# Nanobody design against an Actinomycetota antibiotic biosynthesis monooxygenase

Target, antibiotic biosynthesis monooxygenase from Actinomycetota: MHTVIVTLKAQPGKGQVIVDALAASLPDTRAYAGCKLVETYVDEDDPDTIILWEKWDERASQGTYMAWRGTQTPSPELAGALAAAPTFVHYTLKPGV

Starting nanobody (both chains are numbered sequentially, without an antibody numbering scheme): EVQLVESGGGLVQAGGSLRLSCAASGFIDDRDQMYWYRQAPGKEREWVAAIIGERMRFYADSVKGRFTISRDNSKNTVYLQMNSLKPEDTAVYYCNVDAYDEDDPTYDYWGQGTQVTVSS

This is the structural model for those sequences.
Amino acid sequence: MHTVIVTLKAQPGKGQVIVDALAASLPDTRAYAGCKLVETYVDEDDPDTIILWEKWDERASQGTYMAWRGTQTPSPELAGALAAAPTFVHYTLKPGV
Amino acid sequence: EVQLVESGGGLVQAGGSLRLSCAASGFIDDRDQMYWYRQAPGKEREWVAAIIGERMRFYADSVKGRFTISRDNSKNTVYLQMNSLKPEDTAVYYCNVDAYDEDDPTYDYWGQGTQVTVSS
Repeated sequence: MHTVIVTLKAQPGKGQVIVDALAASLPDTRAYAGCKLVETYVDEDDPDTIILWEKWDERASQGTYMAWRGTQTPSPELAGALAAAPTFVHYTLKPGV
Repeated sequence: EVQLVESGGGLVQAGGSLRLSCAASGFIDDRDQMYWYRQAPGKEREWVAAIIGERMRFYADSVKGRFTISRDNSKNTVYLQMNSLKPEDTAVYYCNVDAYDEDDPTYDYWGQGTQVTVSS
């Protein structure tokens, strides 16, 4: 099981635009081969900072999804609302902790 | 382990152009995310540009319309074309790749940087 945290920084006041765009696109993400979970969180102190908590069966599955996503036309609403490129941090589960 | 080597920096007059290269020793492709950052003297490192997947390119507001990120997967290389350079663009430029290594999962890979100096 592979974990990714994706951070999205919205332009000032555009955090809800990001959330709405994700609601439209994440069903396709959840349906992609190897995706096990995607949850969206908004920073309680900064509504323009959003994270995705993703679980994939393995890192290669998330990588293959990103290659596929990159061939698709981006949502103009999502792209226009971002202040910076999304960042990706990958984690290894520590069992028994 | 992926090693990254930046090149193409130098001294240029304002209004000039430079093309930076970031060559990777390991295999990279559209599954990997590639970033350019810069750090000016006495300042925090700041994000400049990113390429995510085949089509998704992002730029900091300070460089939009002047800088272009691209990649050539056949050469394992990412480029930053910098046009209409300003003295404010003077910095060490670093490339960064989000390329998972099963033997070292704890860090992103970074190059050592290339100096860009823009004279007025």

All structures and outcomes below were computed, and none was confirmed by experiment.

## Trial 1. Glu54His+Tyr100Asp

With Glu54His+Tyr100Asp, predicted binding moved downward from the parent sequence, meaning the best design so far. In CDR2, binder Glu54 had grazed target Gly70 and Thr71, while Tyr100 in CDR3 had rested against target Arg59. The variant could not be placed reliably. Losing the ring may have mattered, but neither change was isolated.

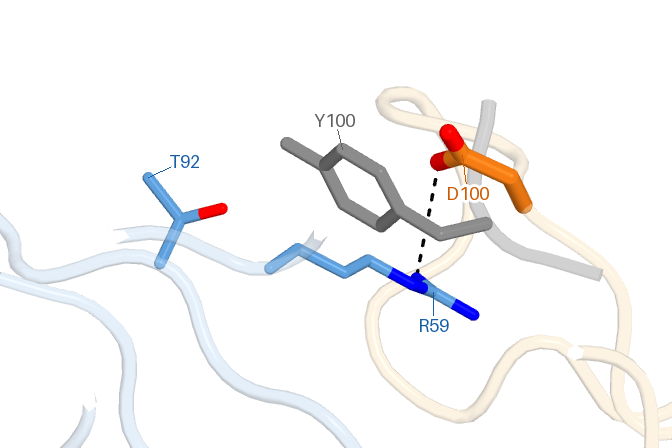
Tyr100Asp near target Arg59 and Thr92, with the old side chain gray, the new one orange and target residues blue. Dashes in these pictures mark polar contacts in a single prediction; the text follows the consensus of the predictions, so the two can differ.

## Trial 2. Asp30Ala+Asp98Tyr

The prediction for Asp30Ala+Asp98Tyr placed it far below the parent sequence. Binder Asp30 in CDR1 had touched target Ala67, and Asp98 in CDR3 had formed a salt bridge with target Arg59 and a hydrogen bond to His90. Tyrosine cannot keep that salt bridge, a plausible cost, though no dependable complex emerged to show it.

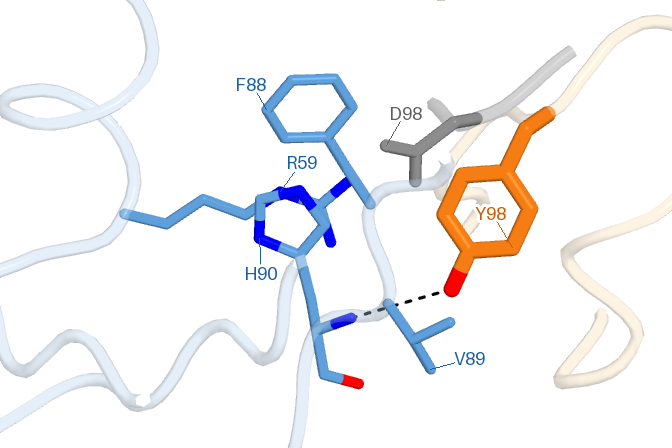
Asp98Tyr beside target Arg59, Phe88, Val89 and His90.

## Trial 3. Asp30Ile+Arg31Thr

The binder with Asp30Ile+Arg31Thr was predicted to underperform the parent sequence. The original CDR1 pair had lain along a target helix, Asp30 at target Ala67 and Arg31 across Gly63 and Thr64. The new binding mode was uncertain; two short, branched side chains may have covered this surface less well.

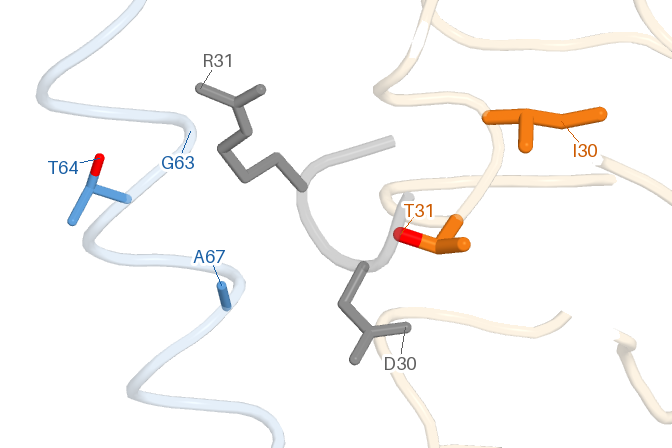
Asp30Ile+Arg31Thr overlaid on the earlier pose, near target Gly63, Thr64 and Ala67.

## Trial 4. Asp30Lys+Tyr100Asp

When Asp30Lys+Tyr100Asp was introduced, computed binding went down. The changes reversed the charge beside target Ala67 and again removed the ring against target Arg59. Aspartate might have paired with that arginine, but neither variant carrying it at binder position 100 gave a trustworthy complex.

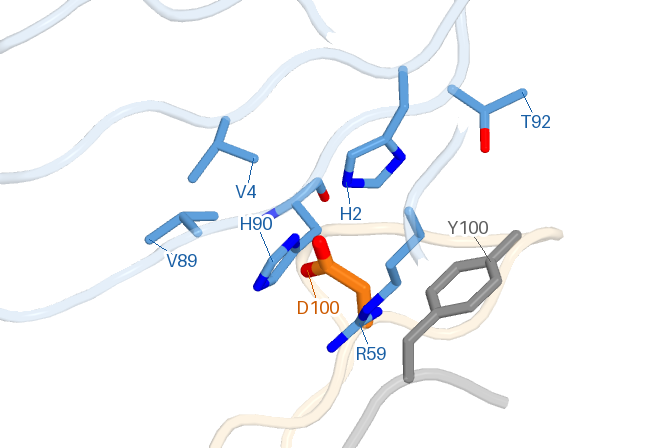
Tyr100Asp overlaid on the earlier pose, near target Arg59, Val89, His90 and Thr92.

## Trial 5. Tyr35Glu+Pro105Tyr

The Tyr35Glu+Pro105Tyr variant was expected to bind far less strongly than the parent sequence. Binder Tyr35 in CDR1 had hydrogen-bonded to the backbone of target Pro86 and leaned on Thr87, while Pro105 in CDR3 had no lasting contact. With the new placement unresolved, either a charge replacing the ring or a loosened CDR3 could have been responsible.

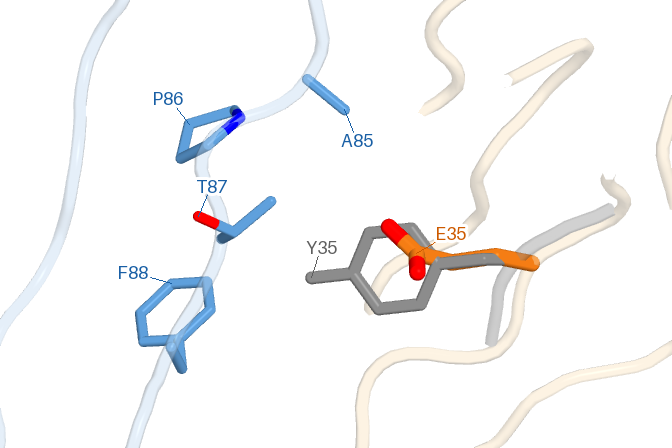
Tyr35Glu overlaid on the earlier pose, beside target Ala85 through Phe88.

## Trial 6. Gly53Met+Tyr100Gly

For Gly53Met+Tyr100Gly, the direction of predicted binding was downward. Binder Gly53 in CDR2 had skimmed target Met66 and Gly70, where a side chain might crowd the helix. Glycine at binder position 100 also removed the ring that had met target Arg59. The model settled on no clear arrangement, leaving both explanations open.

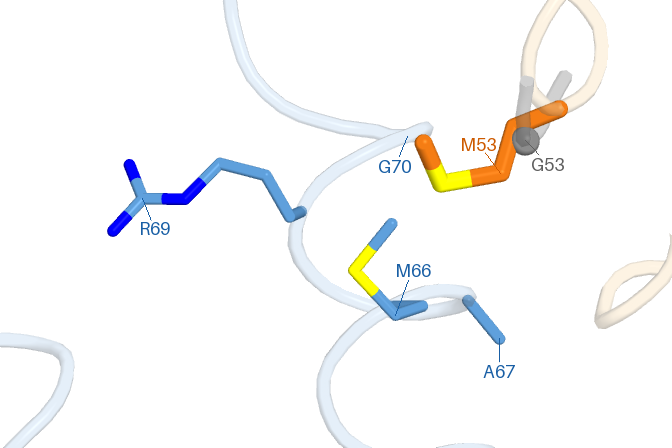
Gly53Met beside target Met66, Ala67, Arg69 and Gly70.

## Trial 7. Asp30Leu

Modelling put Asp30Leu below the parent sequence, again without a reliable complex. Leucine might seem a natural neighbour for target Ala67, so the old contact did not explain the loss. Since alanine, isoleucine and lysine had also appeared here in weaker designs, binder Asp30 may have helped shape CDR1.

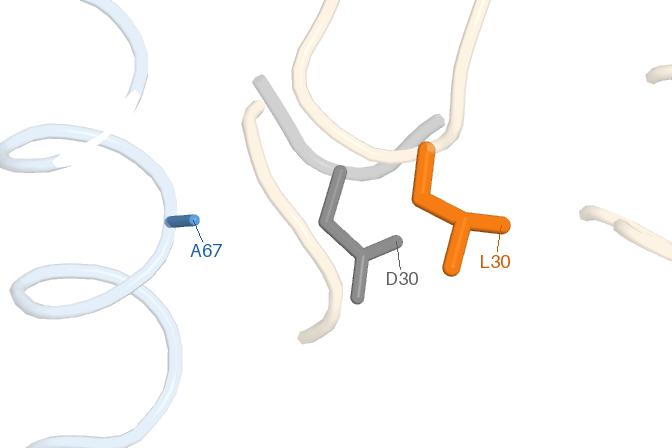
Asp30Leu overlaid on the earlier pose, next to target Ala67.

## Trial 8. Met56Tyr

The binder with Met56Tyr roughly matched the parent sequence in predicted binding. In CDR2, methionine had lain against target Arg69 and Gly70; tyrosine kept Gly70 and reached Pro74 instead. Binder Ile52 also lost target Phe88. This looked like an even exchange of contacts, and the change was not kept.

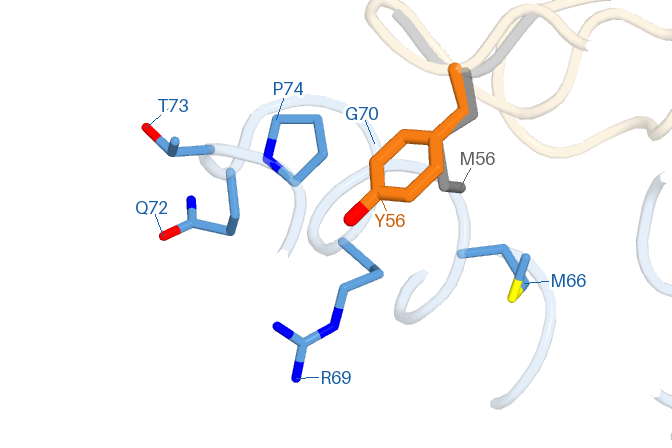
Met56Tyr near target Arg69, Gly70 and Pro74.

## Trial 9. Gln33Lys

With Gln33Lys, predicted binding went up, and the variant became the parent sequence. In CDR1, glutamine had touched only target Phe88. Lysine kept that contact, added Met66 and hydrogen-bonded to Gln62, probably because its long chain could line a hydrophobic surface while delivering a polar tip.

Elsewhere, binder Tyr100 gained target Ala60. The improvement came despite binder Glu102 approaching the like-charged target Glu58, binder Ile52 leaving target Pro86, and binder Arg55 losing its hydrogen bond to the target Thr71 backbone.

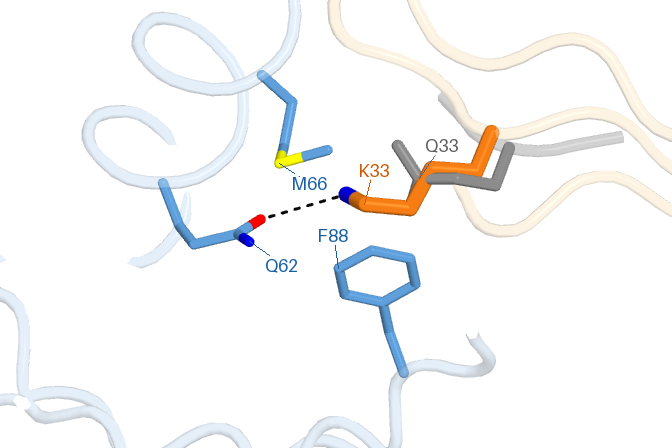
Gln33Lys among target Gln62, Met66 and Phe88.

## Trial 10. Gly53Trp+Arg55Ser

The Gly53Trp+Arg55Ser variant was predicted to bind much more weakly than the parent sequence and could not be positioned with confidence. Binder Gly53 had brushed target Met66, Ala67 and Gly70, and Arg55 had made a main-chain hydrogen bond with target Gly70 and touched Thr71. Tryptophan may have been too bulky for this close approach, though shortening Arg55 could also have contributed.

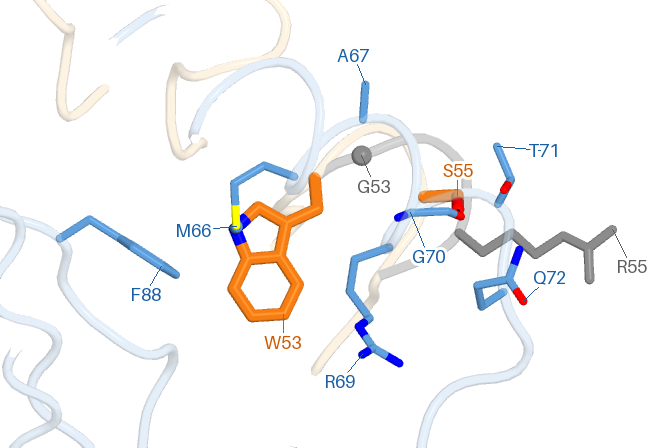
Gly53Trp+Arg55Ser near target Met66, Ala67, Gly70 and Thr71.

## Trial 11. Met56Tyr+Tyr100Phe

Met56Tyr+Tyr100Phe shifted computed binding upward, and both changes were carried forward. Binder Tyr56 again traded target Arg69 for Pro74, and Phe100 kept tyrosine's contact with target Ala60. Binder Arg31 gained target Ala67, binder Tyr107 left target Arg59, and the like-charge approach of binder Glu102 to target Glu58 disappeared.

Met56Tyr alone had been neutral, which hinted at a role for Phe100, but that test preceded Gln33Lys and could not settle the credit.

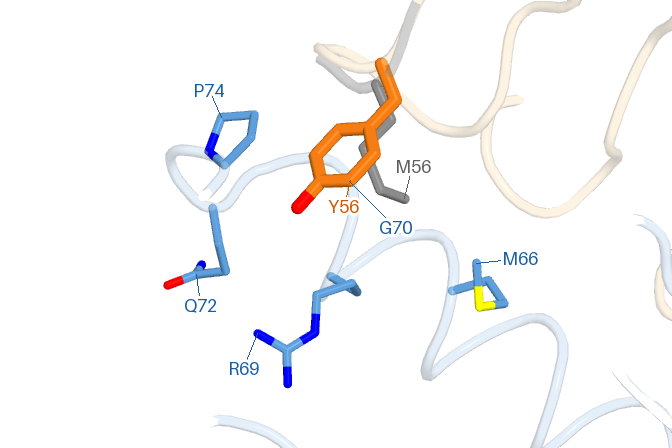
Met56Tyr beside target Arg69, Gly70, Gln72 and Pro74.

## Trial 12. Asp30Ile+Arg31Asn

Asp30Ile+Arg31Asn fell far below the parent sequence in the prediction, with no credible placement. Binder Asp30 had only grazed target Ala67, whereas Arg31 had spanned target Gly63, Thr64 and Ala67. Asparagine probably lacked that reach, although replacing Asp30 alone had already been costly in trial 7.

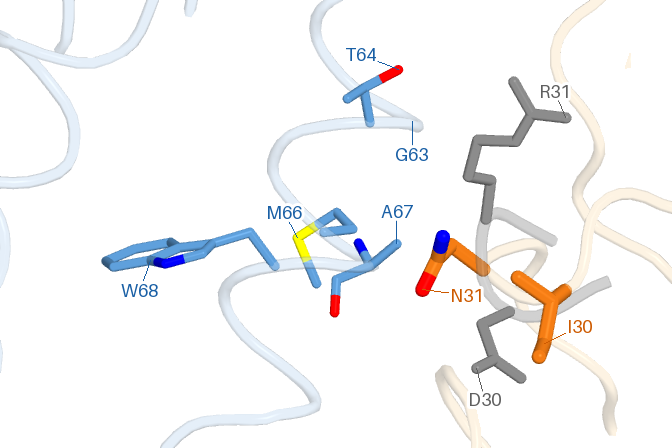
Asp30Ile+Arg31Asn overlaid on the earlier pose, near target Gly63, Thr64 and Ala67.

## Trial 13. Met34Leu

The binder with Met34Leu was expected to perform about as well as the parent sequence. Neither side chain at this CDR1 position made a persistent target contact, consistent with a conservative exchange facing away from the interface. Methionine was retained.

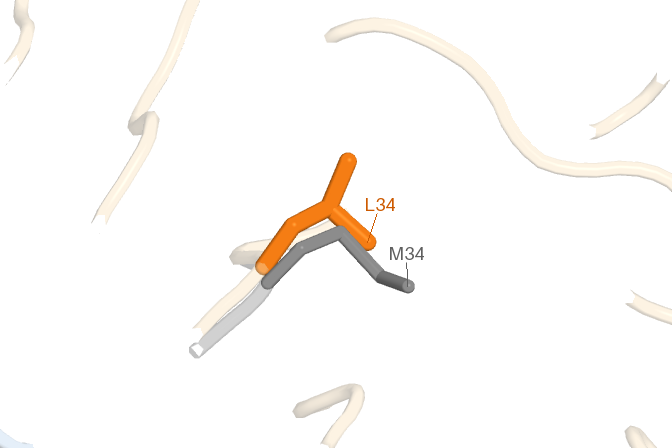
Met34Leu, with no target residue close enough to be drawn.

## Trial 14. Phe58Leu+Thr106Asn

With Phe58Leu+Thr106Asn, modelled binding rose sharply, giving a new parent sequence. In CDR2, Phe58 had rested on target Ala85 and Pro86; leucine nestled among Pro74, Ala79, Leu82 and Pro86, suggesting a better fit to this hydrophobic patch. In CDR3, Thr106 had made no stable contact, whereas asparagine met target Val89 and hydrogen-bonded to the His90 backbone. Either or both could have driven the gain.

Binder Tyr35 gained target Ala85, framework Trp47 gained target Ala83, and binder Glu54 formed a main-chain hydrogen bond with target Gly70. Binder Arg31 lost target Thr64 and Ala67, and Lys33 lost its bond to target Gln62.

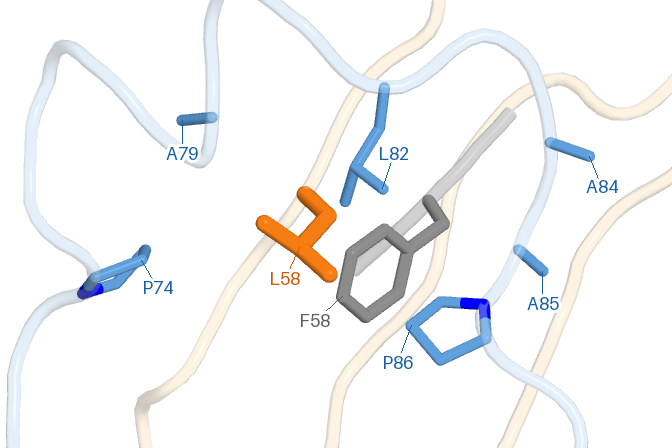
Phe58Leu among target Pro74, Ala79, Leu82, Ala85 and Pro86.

## Trial 15. Tyr35Trp

The Tyr35Trp variant was computed to bind far less strongly than the parent sequence. Tryptophan kept the contact with target Ala85 but lost the hydrogen bond to the Pro86 backbone. Binder Phe100 also lost a backbone hydrogen bond to target Arg59, and binder Asn106 left target Val89. The larger ring may have disturbed how CDR3 sat against the target.

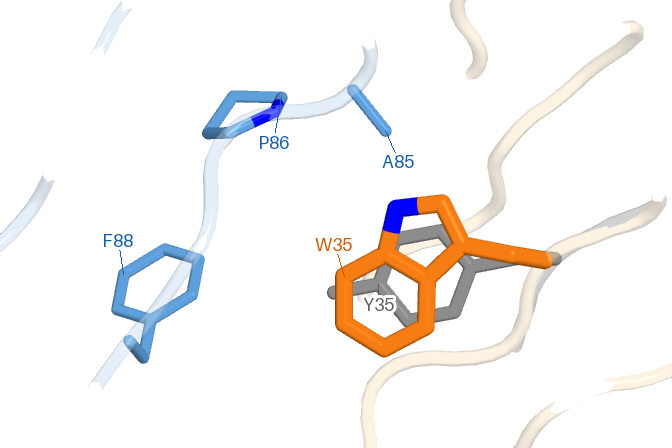
Tyr35Trp beside target Ala85, Pro86 and Phe88.

## Trial 16. Ile52Leu+Arg57Lys

For Ile52Leu+Arg57Lys, predicted binding moved upward, and both CDR2 changes entered the parent sequence. Ile52 had only brushed target Met66, Gly70 and Phe88, while leucine settled against Met66, Arg69 and Gly70. Lys57, like the arginine before it, hardly reached target Pro74. The contacts pointed to leucine's shape, but it was never tested alone.

Binder Arg55 gained target Thr73, and Asn106 added contact with target His90. Binder Tyr35 lost its hydrogen bond to target Pro86, suggesting that this bond was dispensable.

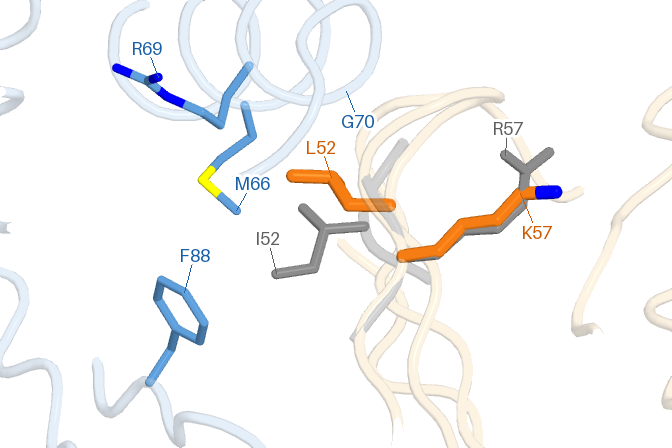
Ile52Leu+Arg57Lys, with target Met66, Arg69, Gly70 and Phe88.

## Trial 17. Gly53Trp+Phe100Gly

The prediction ranked Gly53Trp+Phe100Gly far beneath the parent sequence and left its placement uncertain. Binder Gly53 had skimmed target Gly70, while Phe100 had covered target Arg59 and Gly63 and hydrogen-bonded to Arg59 through its own backbone. As in trial 6, adding bulk at the first site while stripping it from the second may have spoiled both fits.

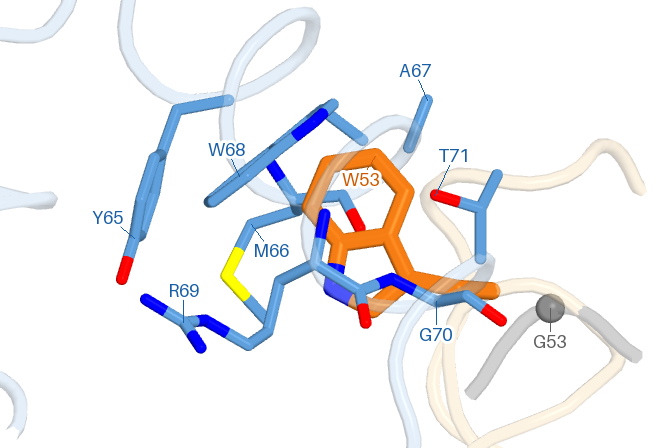
Gly53Trp overlaid on the earlier pose, beside target Tyr65 through Thr71.

## Trial 18. Glu54Thr+Asp98Thr

The binder with Glu54Thr+Asp98Thr fell short of the parent sequence in predicted binding. Binder Thr54 preserved the main-chain bond to target Gly70. Binder Asp98, by then without its original salt bridge, had merely grazed target Phe88, and threonine made no lasting contact. These small differences did not explain the decline.

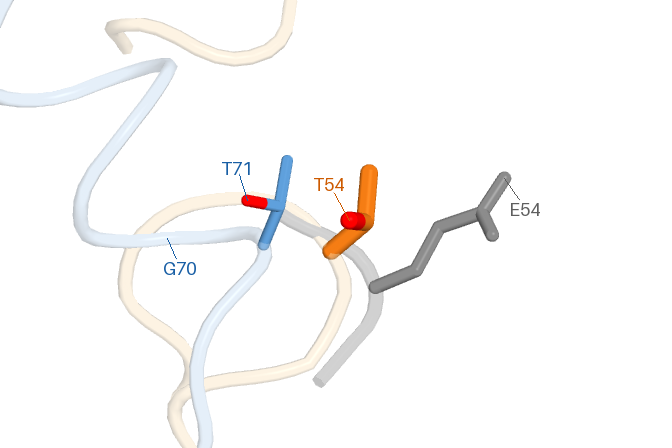
Glu54Thr next to target Gly70 and Thr71.

## Trial 19. Tyr56Glu+Phe100Tyr

With Tyr56Glu+Phe100Tyr, expected binding dropped steeply. Binder Tyr56 had covered target Arg69, Gly70, Thr73 and Pro74 and shared a main-chain hydrogen bond with Gln72. Glutamate offered only a salt bridge to Arg69, and binder Leu52 lost target Met66, Arg69 and Gly70. Binder Tyr100 met target Arg59 and Ala60, without Phe100's backbone bond or Gly63 contact.

Binder Tyr35 regained its bond to target Pro86, Leu58 reached target Ala85, and Ala99 hydrogen-bonded to target Arg59. These gains apparently could not offset the lost CDR2 packing, although the two changes were not separated.

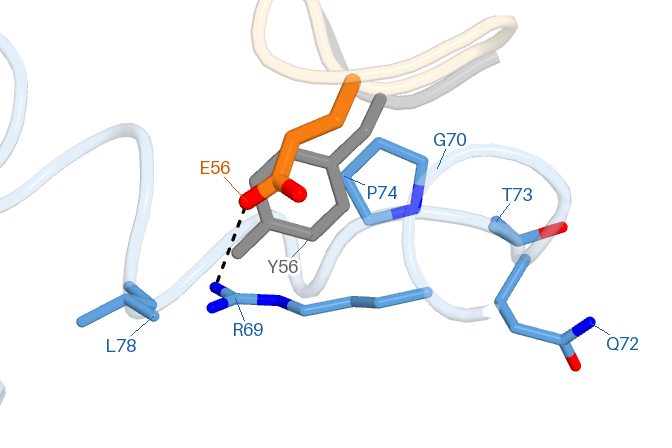
Tyr56Glu near target Arg69, Gly70, Gln72, Thr73 and Pro74.

## The resulting design

The best design came from trial 16 and carried Gln33Lys+Ile52Leu+Met56Tyr+Arg57Lys+Phe58Leu+Tyr100Phe+Thr106Asn. It was predicted to bind far better than the starting nanobody, with a confidently modelled interface.

Final sequence: EVQLVESGGGLVQAGGSLRLSCAASGFIDDRDKMYWYRQAPGKEREWVAAILGERYKLYADSVKGRFTISRDNSKNTVYLQMNSLKPEDTAVYYCNVDAFDEDDPNYDYWGQGTQVTVSS

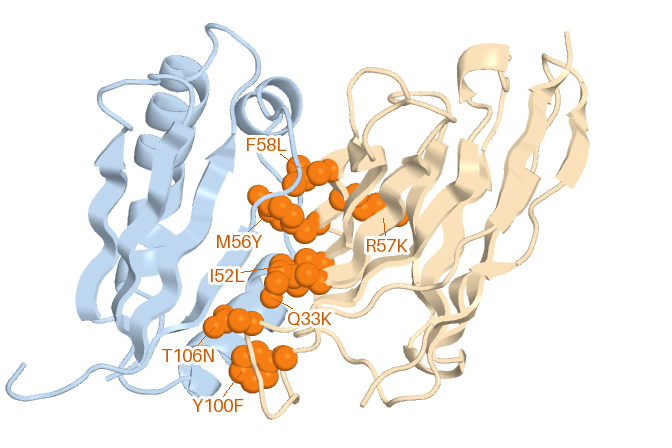
The whole final complex, with the target pale blue, the binder pale orange and side chains that differ from the start as orange spheres.

## What this target wants from a binder

The predictions favored close, largely hydrophobic contact along the target's Arg59 to Thr71 helix and the loop and strand beyond it. In CDR2, this meant leucine at binder position 52 against target Met66, Arg69 and Gly70, tyrosine at 56 reaching target Pro74, and leucine at 58 in the patch around target Leu82. Glycine at 53 probably allowed the close approach that let binder Glu54 and Arg55 form main-chain bonds with target Gly70.

In CDR1, the models favored lysine at 33 across target Met66 and Phe88, along with the original Asp30, Arg31 and Tyr35. In CDR3, they favored phenylalanine at 100 against target Arg59 and Gly63, and asparagine at 106 bonding to the target His90 backbone. The framework contributed too: binder Trp47 covered target Ala83 to Ala85, Asp61 hydrogen-bonded to target Gln11, and Lys64 to the target Ala79 backbone.

The clearest things to avoid, each predicted to weaken binding on its own, were leucine at binder position 30 and tryptophan at 35. Paired changes also argued, less firmly, against bulk at 53, shortening Arg31, replacing Asp98, removing the ring at 100, and trading Tyr56's broad contact for a salt bridge.